User: What chemical problem does a minibinder face on bacterial small ribosomal subunit protein uS9?

The target sequence: MDPEVHGYHAVGRRKRAVAKVWLRPRKGNAAHSINNQKLLEYFNRPGLVAYVEDPLILTGTNDQVVIFAKTFGGGKTGQAGALRLGIARALKEMDAAHHSTLRGAGMLTRDSRIVERKKYGLAGARKRFQFSKR

The starting binder: DEDDEKFEELFKRFERKLPSPELIRLARKNKKYIRRKFKKFRRAVPDLSDKRYMAFISIIYRRIYYANQ

Backbone model:
Amino acid sequence: MDPEVHGYHAVGRRKRAVAKVWLRPRKGNAAHSINNQKLLEYFNRPGLVAYVEDPLILTGTNDQVVIFAKTFGGGKTGQAGALRLGIARALKEMDAAHHSTLRGAGMLTRDSRIVERKKYGLAGARKRFQFSKR
Amino acid sequence: DEDDEKFEELFKRFERKLPSPELIRLARKNKKYIRRKFKKFRRAVPDLSDKRYMAFISIIYRRIYYANQ
Repeated sequence: MDPEVHGYHAVGRRKRAVAKVWLRPRKGNAAHSINNQKLLEYFNRPGLVAYVEDPLILTGTNDQVVIFAKTFGGGKTGQAGALRLGIARALKEMDAAHHSTLRGAGMLTRDSRIVERKKYGLAGARKRFQFSKR
Repeated sequence: DEDDEKFEELFKRFERKLPSPELIRLARKNKKYIRRKFKKFRRAVPDLSDKRYMAFISIIYRRIYYANQ
């Protein structure tokens, strides 16, 4: 049986990277695969693996589906971005109920930073101590 | 308010899963930012389970963690 015929398929792009993604029901302890390798084997960085898996964790499907993917072009970071977008799109195709969750978390846009910006995201904690004096 | 109380509950549970004091310290240092992102997400996507909201918190935290490597 050809897995492509019975899986959910989508494509993601990030910069020059393209990821073709197939989601299939998880059977046993099957591991996610990219270019015939496990995710950690291929990306070599736990942060990229976690980044790629975010849509699956957010939708609660990581233990229910397994990914098969092929990537083309770009570097490993760009490929991780493409793959994450492809996974999110395939999850939306699998069950439309995931659409609002994925969209609300920014998983369906190409602007999906692995790293927060230094100047904006981490600056706001000091305000709590500063009471107005009178 | 109700969103702040929910965040406090979930952040405490998230914190307890972190494996080292350094990681807990990073989470606490960035708690206000994570709360802001959580509240925006919850307003846009109400009525998710606690598990899914904690997954969102985890996603934001990982972005911060990676930025601090």

Reply: It has to cover exposed hydrophobic side chains and backbone on the target's helices while satisfying the charged groups beside them. Every structure and binding outcome discussed here is a computational prediction, not a measurement.

User: What does N30Y do in the binder's second helix?

Reply: Computed binding goes up, and this variant becomes the working design. Binder Asn30 has no consistent partner, and the larger tyrosine only grazes target Ala125, so the contacts explain little of the gain.

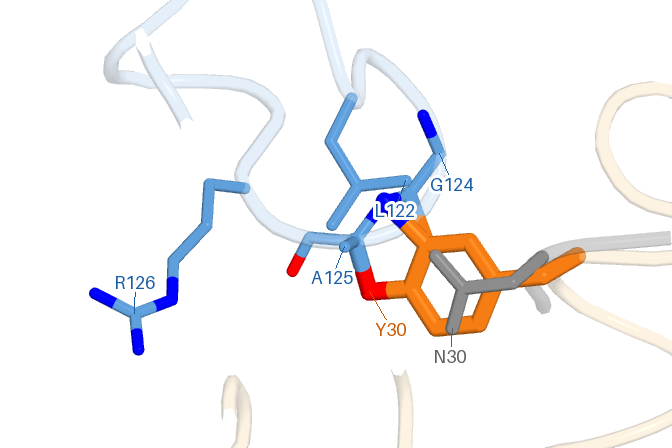
N30Y near target Ala125 and Arg126, with the old side chain gray, the new one orange and target residues blue. In every panel, a dashed line is a polar contact in that particular model; only those that persist from model to model count as bonds in the text.

User: And Y66R, in the third helix?

Reply: The swap is predicted to be harmful and is dropped. Binder Tyr66 lies against target Gly47 and hydrogen-bonds to its backbone, whereas arginine only brushes target Tyr51 in a shifted pose. Glycine leaves backbone exposed, which probably suits a flat ring better than a flexible, charged chain.

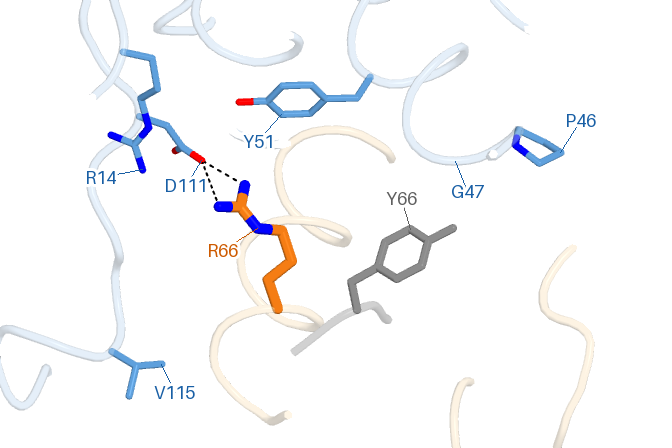
Y66R near target Pro46, Gly47 and Tyr51.

User: What about F41W, in the second helix?

Reply: Computed binding goes down sharply, so binder Phe41 stays. Its ring rests on target Gly104 and Ala105, while the tryptophan variant cannot be placed reliably. These small residues may offer a close fit that a larger ring cannot match.

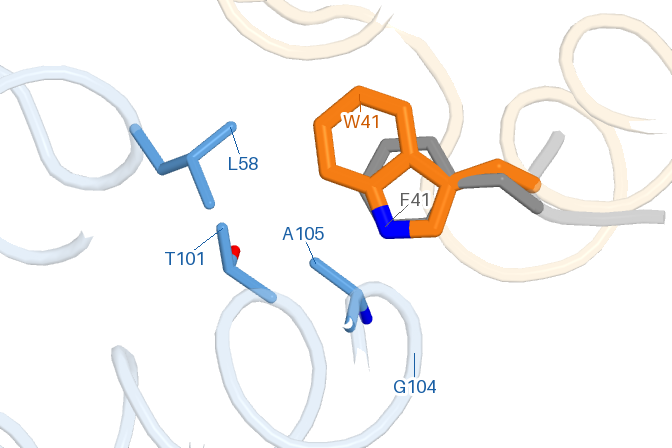
F41W with target Leu58, Thr101, Gly104 and Ala105.

User: How does V45K fare, in the loop after that helix?

Reply: This variant is expected to be a weaker binder and is set aside. Binder Val45 touches target Thr101; lysine keeps that contact and hydrogen-bonds to target Ser100. But the binder moves, separating its Phe41 from target Ala105 and its Tyr66 from target Gly47, losses that may outweigh the new bond.

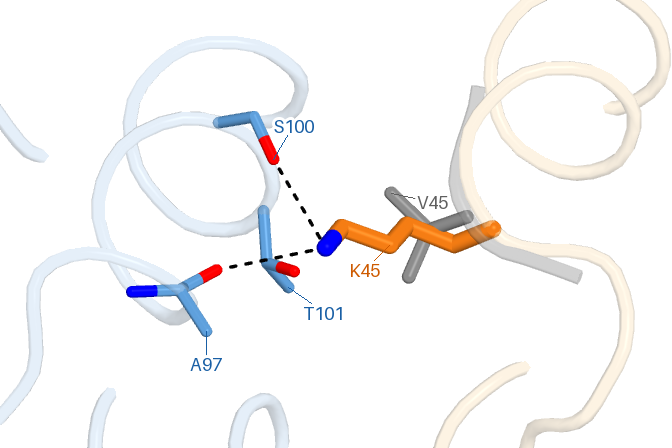
V45K near target Ser100 and Thr101, with the old binder laid onto the new pose.

User: What happens with I59V, in the third helix?

Reply: It is predicted to stabilize the complex and is carried forward. Binder Ile59 contacts target Asp54 and Leu58, while valine contacts Asp54 and Ile57. As the pose adjusts, binder Arg62 gains a salt bridge to target Glu53 and a hydrogen bond to the backbone of target Ala50, which binder Tyr66 now also touches. The shorter side chain may let the helix settle more favorably.

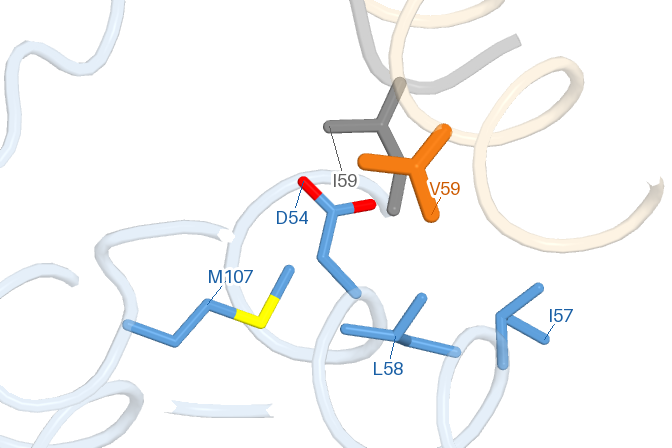
I59V among target Asp54, Ile57, Leu58 and Met107.

User: And Y61F, along the same helix?

Reply: It is predicted to be very harmful, so the tyrosine stays. Neither ring has a lasting target contact, yet the pose changes, parting binder Val45 from target Ser100 and binder Val59 from target Ile57. The contacts do not show why the hydroxyl matters.

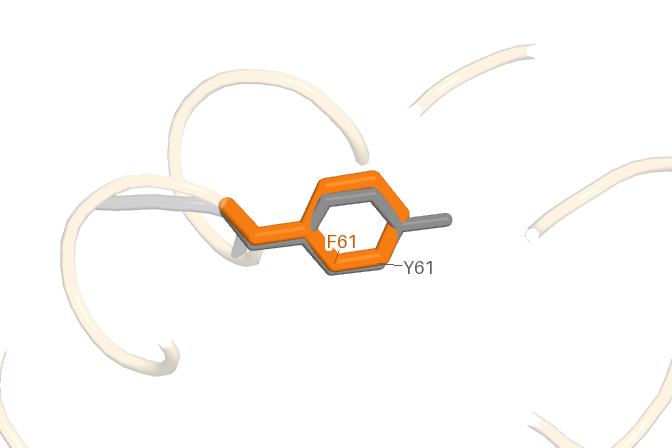
Y61F, with the old binder laid onto the new pose and no target residue close enough to draw.

User: What do R36H, F41H and V59A do together?

Reply: Computed binding goes down steeply, and none is kept. No dependable pose emerges. Binder Arg36 has no regular partner to lose, but Phe41 covers target Gly104 and Ala105, and binder Val59 meets target Asp54 and Ile57. Reduced hydrophobic packing is a plausible cause, though no single swap can be blamed.

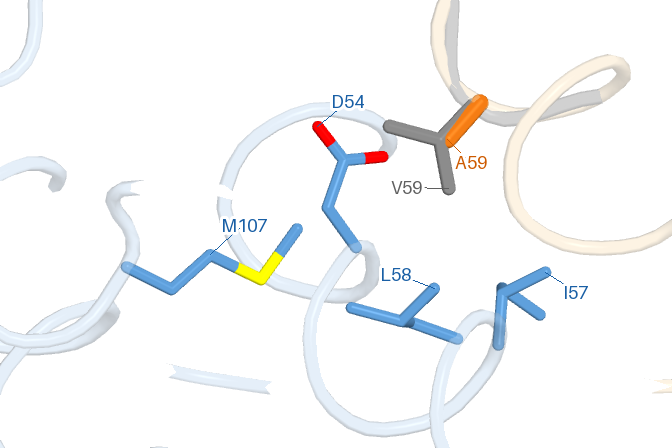
V59A near target Asp54 and Ile57, with the variant laid onto the earlier design's pose.

User: How does F41W fare now that the binder carries Val59?

Reply: It is again predicted to destabilize the complex greatly and is rejected. Tryptophan keeps target Gly104, loses Ala105, reaches Leu58 and hydrogen-bonds to the Thr101 backbone. The binder shifts, and its Arg62 loses the bond to target Ala50. Accommodating the bigger ring seems to cost the fit elsewhere.

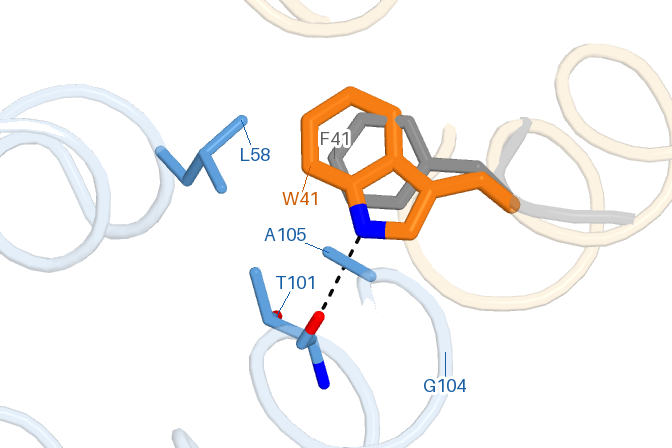
F41W near target Leu58, Thr101 and Gly104, with the old binder laid onto the new pose.

User: What about Y66N?

Reply: A much weaker binder is expected, so the working design stands. Binder Tyr66 now spans target Pro46, Gly47 and Ala50, whereas asparagine holds no consistent contact. It is probably too short and polar to cover that patch.

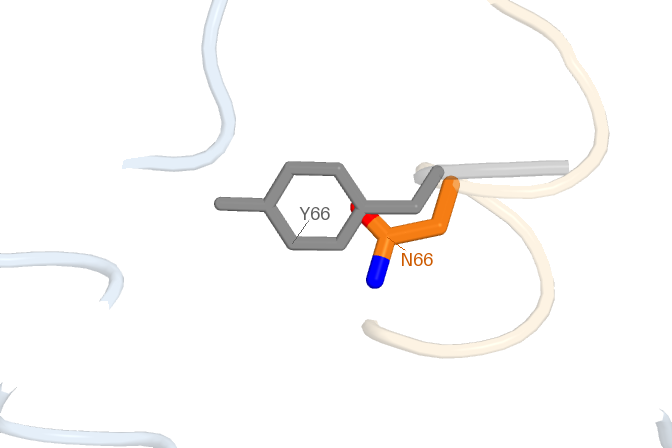
Y66N, with the old binder laid onto the new pose and no target residue within drawing range.

User: And R52L, A55Q and R62K, all in the third helix?

Reply: The set is predicted to be very harmful and is discarded. In the working design, binder Arg52 hydrogen-bonds to the backbone of target Leu58, and binder Ala55 touches that residue. Binder Arg62 links target Ala50, Glu53 and Asp54. The variant has no reliable placement. Lysine may be unable to reproduce arginine's spread of bonds, but its effect is not isolated.

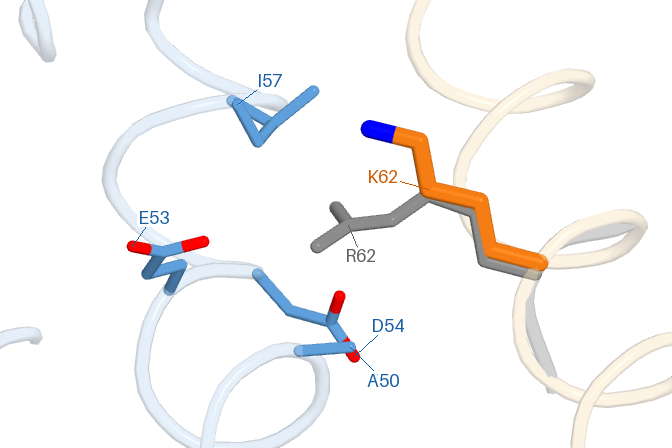
R62K near target Ala50, Glu53 and Asp54, with the variant laid onto the earlier design's pose.

User: What does Y66F do?

Reply: Computed binding goes down a long way, and binder Tyr66 remains. Phenylalanine leaves target Pro46, Gly47 and Ala50 for Leu48 and Ile114, and binder Arg62 loses its backbone bond as the pose moves. A ring alone appears insufficient; the hydroxyl may help position it.

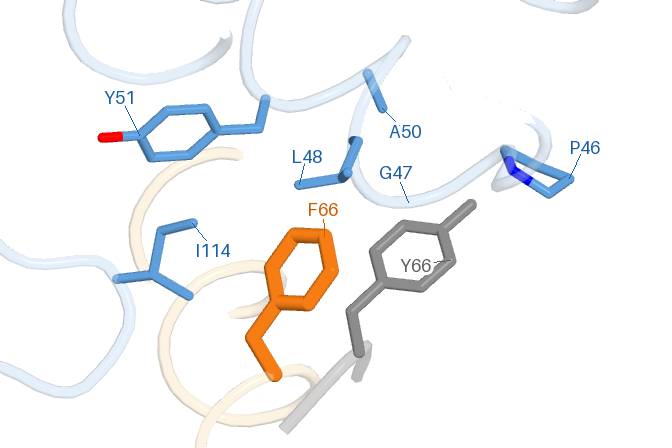
Y66F with target Pro46, Gly47, Leu48, Ala50 and Ile114.

User: And F41N?

Reply: This swap is predicted to destabilize the complex severely and is left out. Binder Phe41's seat on target Gly104 and Ala105 gives way to an uncertain pose. Together with the tryptophan results, this suggests that the patch needs a nonpolar group of a particular size.

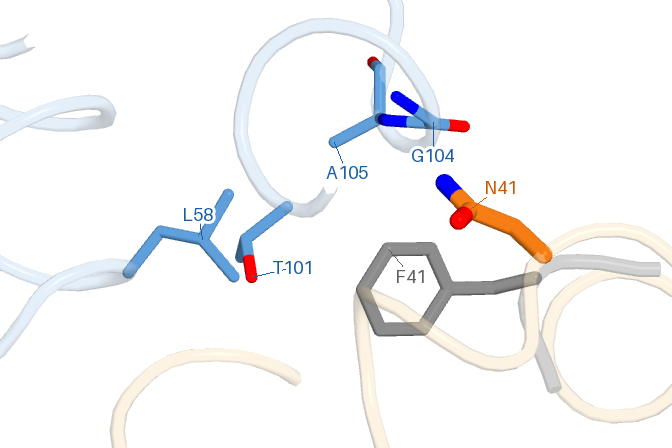
F41N near target Gly104 and Ala105, with the variant laid onto the earlier design's pose.

User: How about V45I?

Reply: The variant is expected to be a far weaker binder, so valine stays. Binder Val45 touches target Ser100 and Thr101, while isoleucine touches Thr101 and Gly104. That small rearrangement does not readily explain so large a loss.

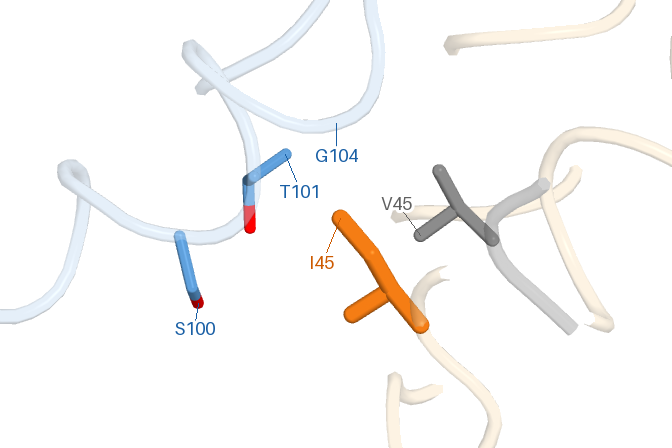
V45I beside target Ser100, Thr101 and Gly104.

User: What happens with S58L, in the third helix?

Reply: It is predicted to be helpful and joins the working design. Binder Ser58 has no steady partner, but leucine reaches target Ile57, Phe129 and Phe131, and binder Leu18 also meets Phe131. Leucine likely completes a hydrophobic cluster between a target helix and the aromatic rings of the target's tail.

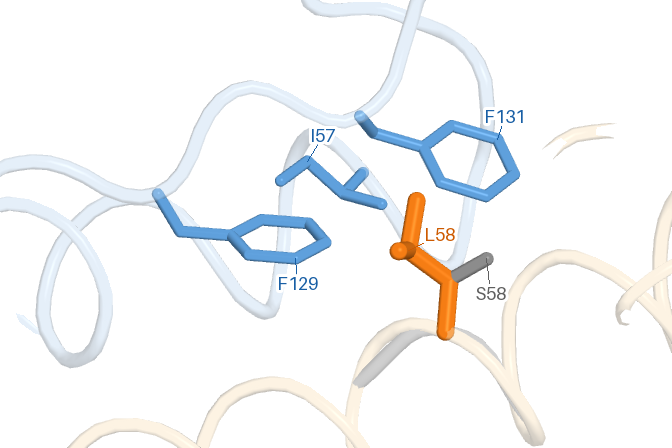
S58L with target Ile57, Phe129 and Phe131, the old binder laid onto the new pose.

User: And A55R?

Reply: The swap is predicted to be harmless, with computed binding about level, and is not adopted. Binder Ala55 touches target Leu58, and arginine extends to Thr59 and Gly60. Meanwhile binder Arg52 loses its hold on target Leu58 and Thr59, so one arginine seems merely to replace the other.

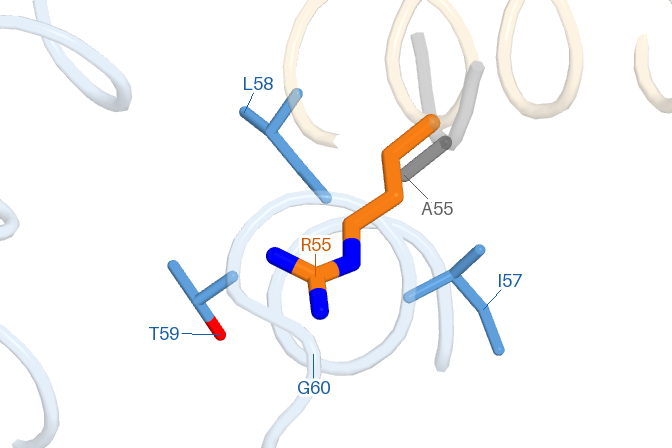
A55R along target Ile57, Leu58, Thr59 and Gly60.

User: What about K17D, Y33R and R63E, one in each helix?

Reply: Computed binding goes down heavily, with no trustworthy pose, and all are dropped. Binder Lys17 rests on target Phe131, binder Tyr33 grazes target Tyr120, and binder Arg63 forms a salt bridge with target Asp54. Glutamate could repel that aspartate, although the other swaps may contribute.

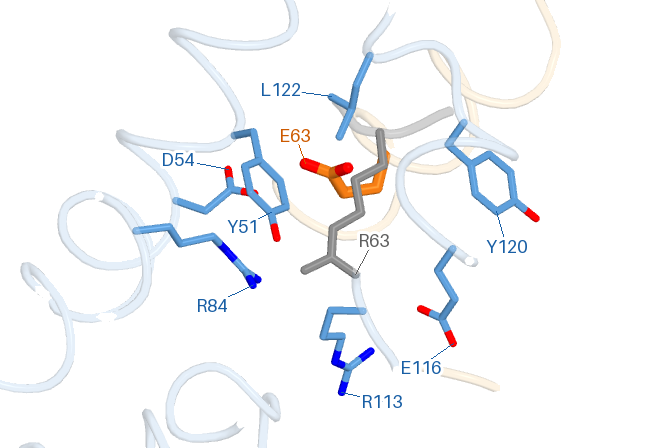
R63E near target Asp54, Arg84 and Tyr120, with the variant laid onto the earlier design's pose.

User: How do K51E, R52T and A55R fare together?

Reply: This variant is expected to be a stronger binder and becomes the working design. Binder position 51 has no lasting contact either way. Thr52 gives up arginine's backbone bond and only skims target Leu58 and Thr101, while binder Arg55 stretches along target Ile57 through Gly60. Since A55R alone changes little, its companions appear to matter, perhaps by easing crowding among positive charges.

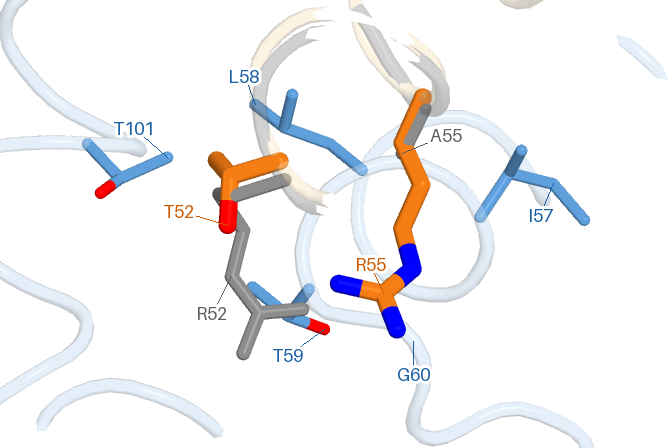
A55R and R52T with target Ile57, Leu58, Thr59, Gly60 and Thr101.

User: And Y33M, R55Q and R63I?

Reply: Together they are predicted to destabilize the complex badly and are not kept. The pose becomes uncertain. Binder Tyr33 has no regular partner by now, but Arg55 covers target Ile57 through Gly60, and binder Arg63 pairs with target Asp54. Isoleucine cannot form that salt bridge, one possible cause among several.

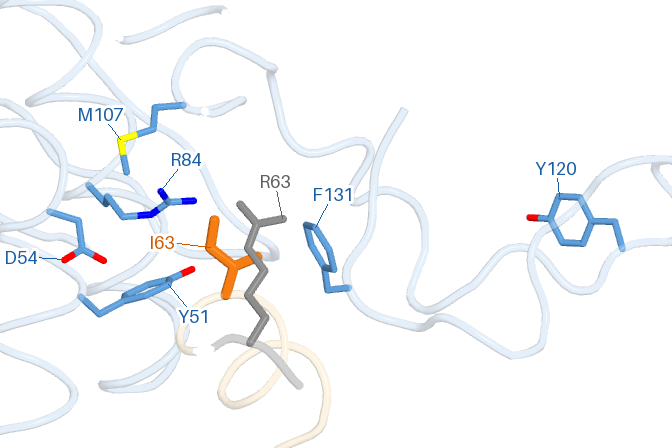
R63I near target Asp54, Arg84 and Tyr120.

User: What do R25K, R55A and Y61F do?

Reply: Computed binding goes down, leaving the working design unchanged. Binder position 25, in the second helix, has no steady contact before or after, and either ring at 61 meets target Phe129. Binder Ala55 keeps only target Leu58 from arginine's footprint. That may explain the loss, but Y61F is also suspect, given its earlier result.

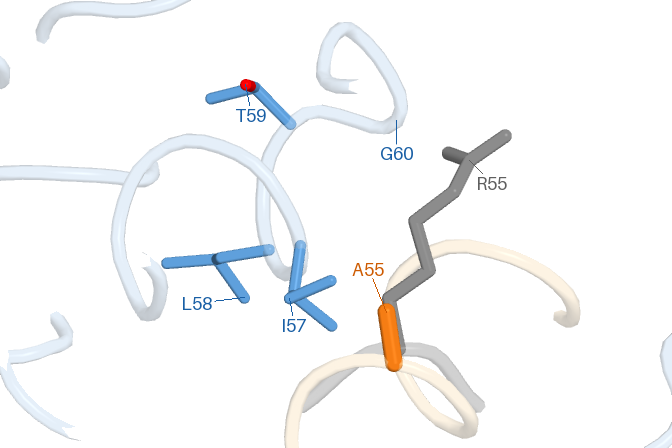
R55A beside target Ile57, Leu58, Thr59 and Gly60.

User: Which design comes out best overall?

Reply: The one carrying N30Y, K51E, R52T, A55R, S58L and I59V. It is expected to be a much stronger binder than the start, and its interface is modelled with confidence.

Its sequence: DEDDEKFEELFKRFERKLPSPELIRLARKYKKYIRRKFKKFRRAVPDLSDETYMRFILVIYRRIYYANQ

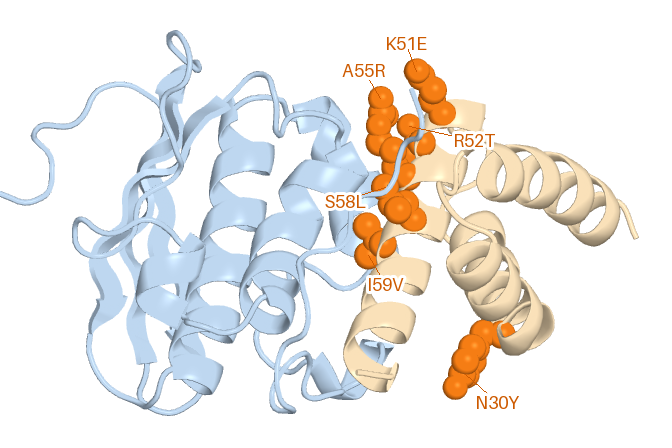
The whole final complex, with the target pale blue, the binder pale orange and side chains that differ from the start as orange spheres.

User: So what does this target want from a binder?

Reply: The predictions favor closely fitted rings over small target residues: binder Phe41 on target Gly104 and Ala105, and binder Tyr66 on target Pro46, Gly47 and Ala50. They favor compact valines at binder positions 45 and 59, and leucine at 58 to join target Ile57, Phe129 and Phe131. Tyrosine is preferred at binder positions 30 and 61, for less clear reasons.

The favored design also keeps binder Arg62 against target Glu53 and Asp54, and binder Arg63 against that same aspartate, though these arginines are only ever swapped in combinations. Binder Arg55 is predicted to help when accompanied by Glu51 and Thr52.

The predictions argue against a larger or polar residue at binder position 41, a longer one at 45, and removing the hydroxyl at 61 or 66. Even a conservative swap, or one that adds a hydrogen bond, can lower computed binding when the rest of the interface shifts.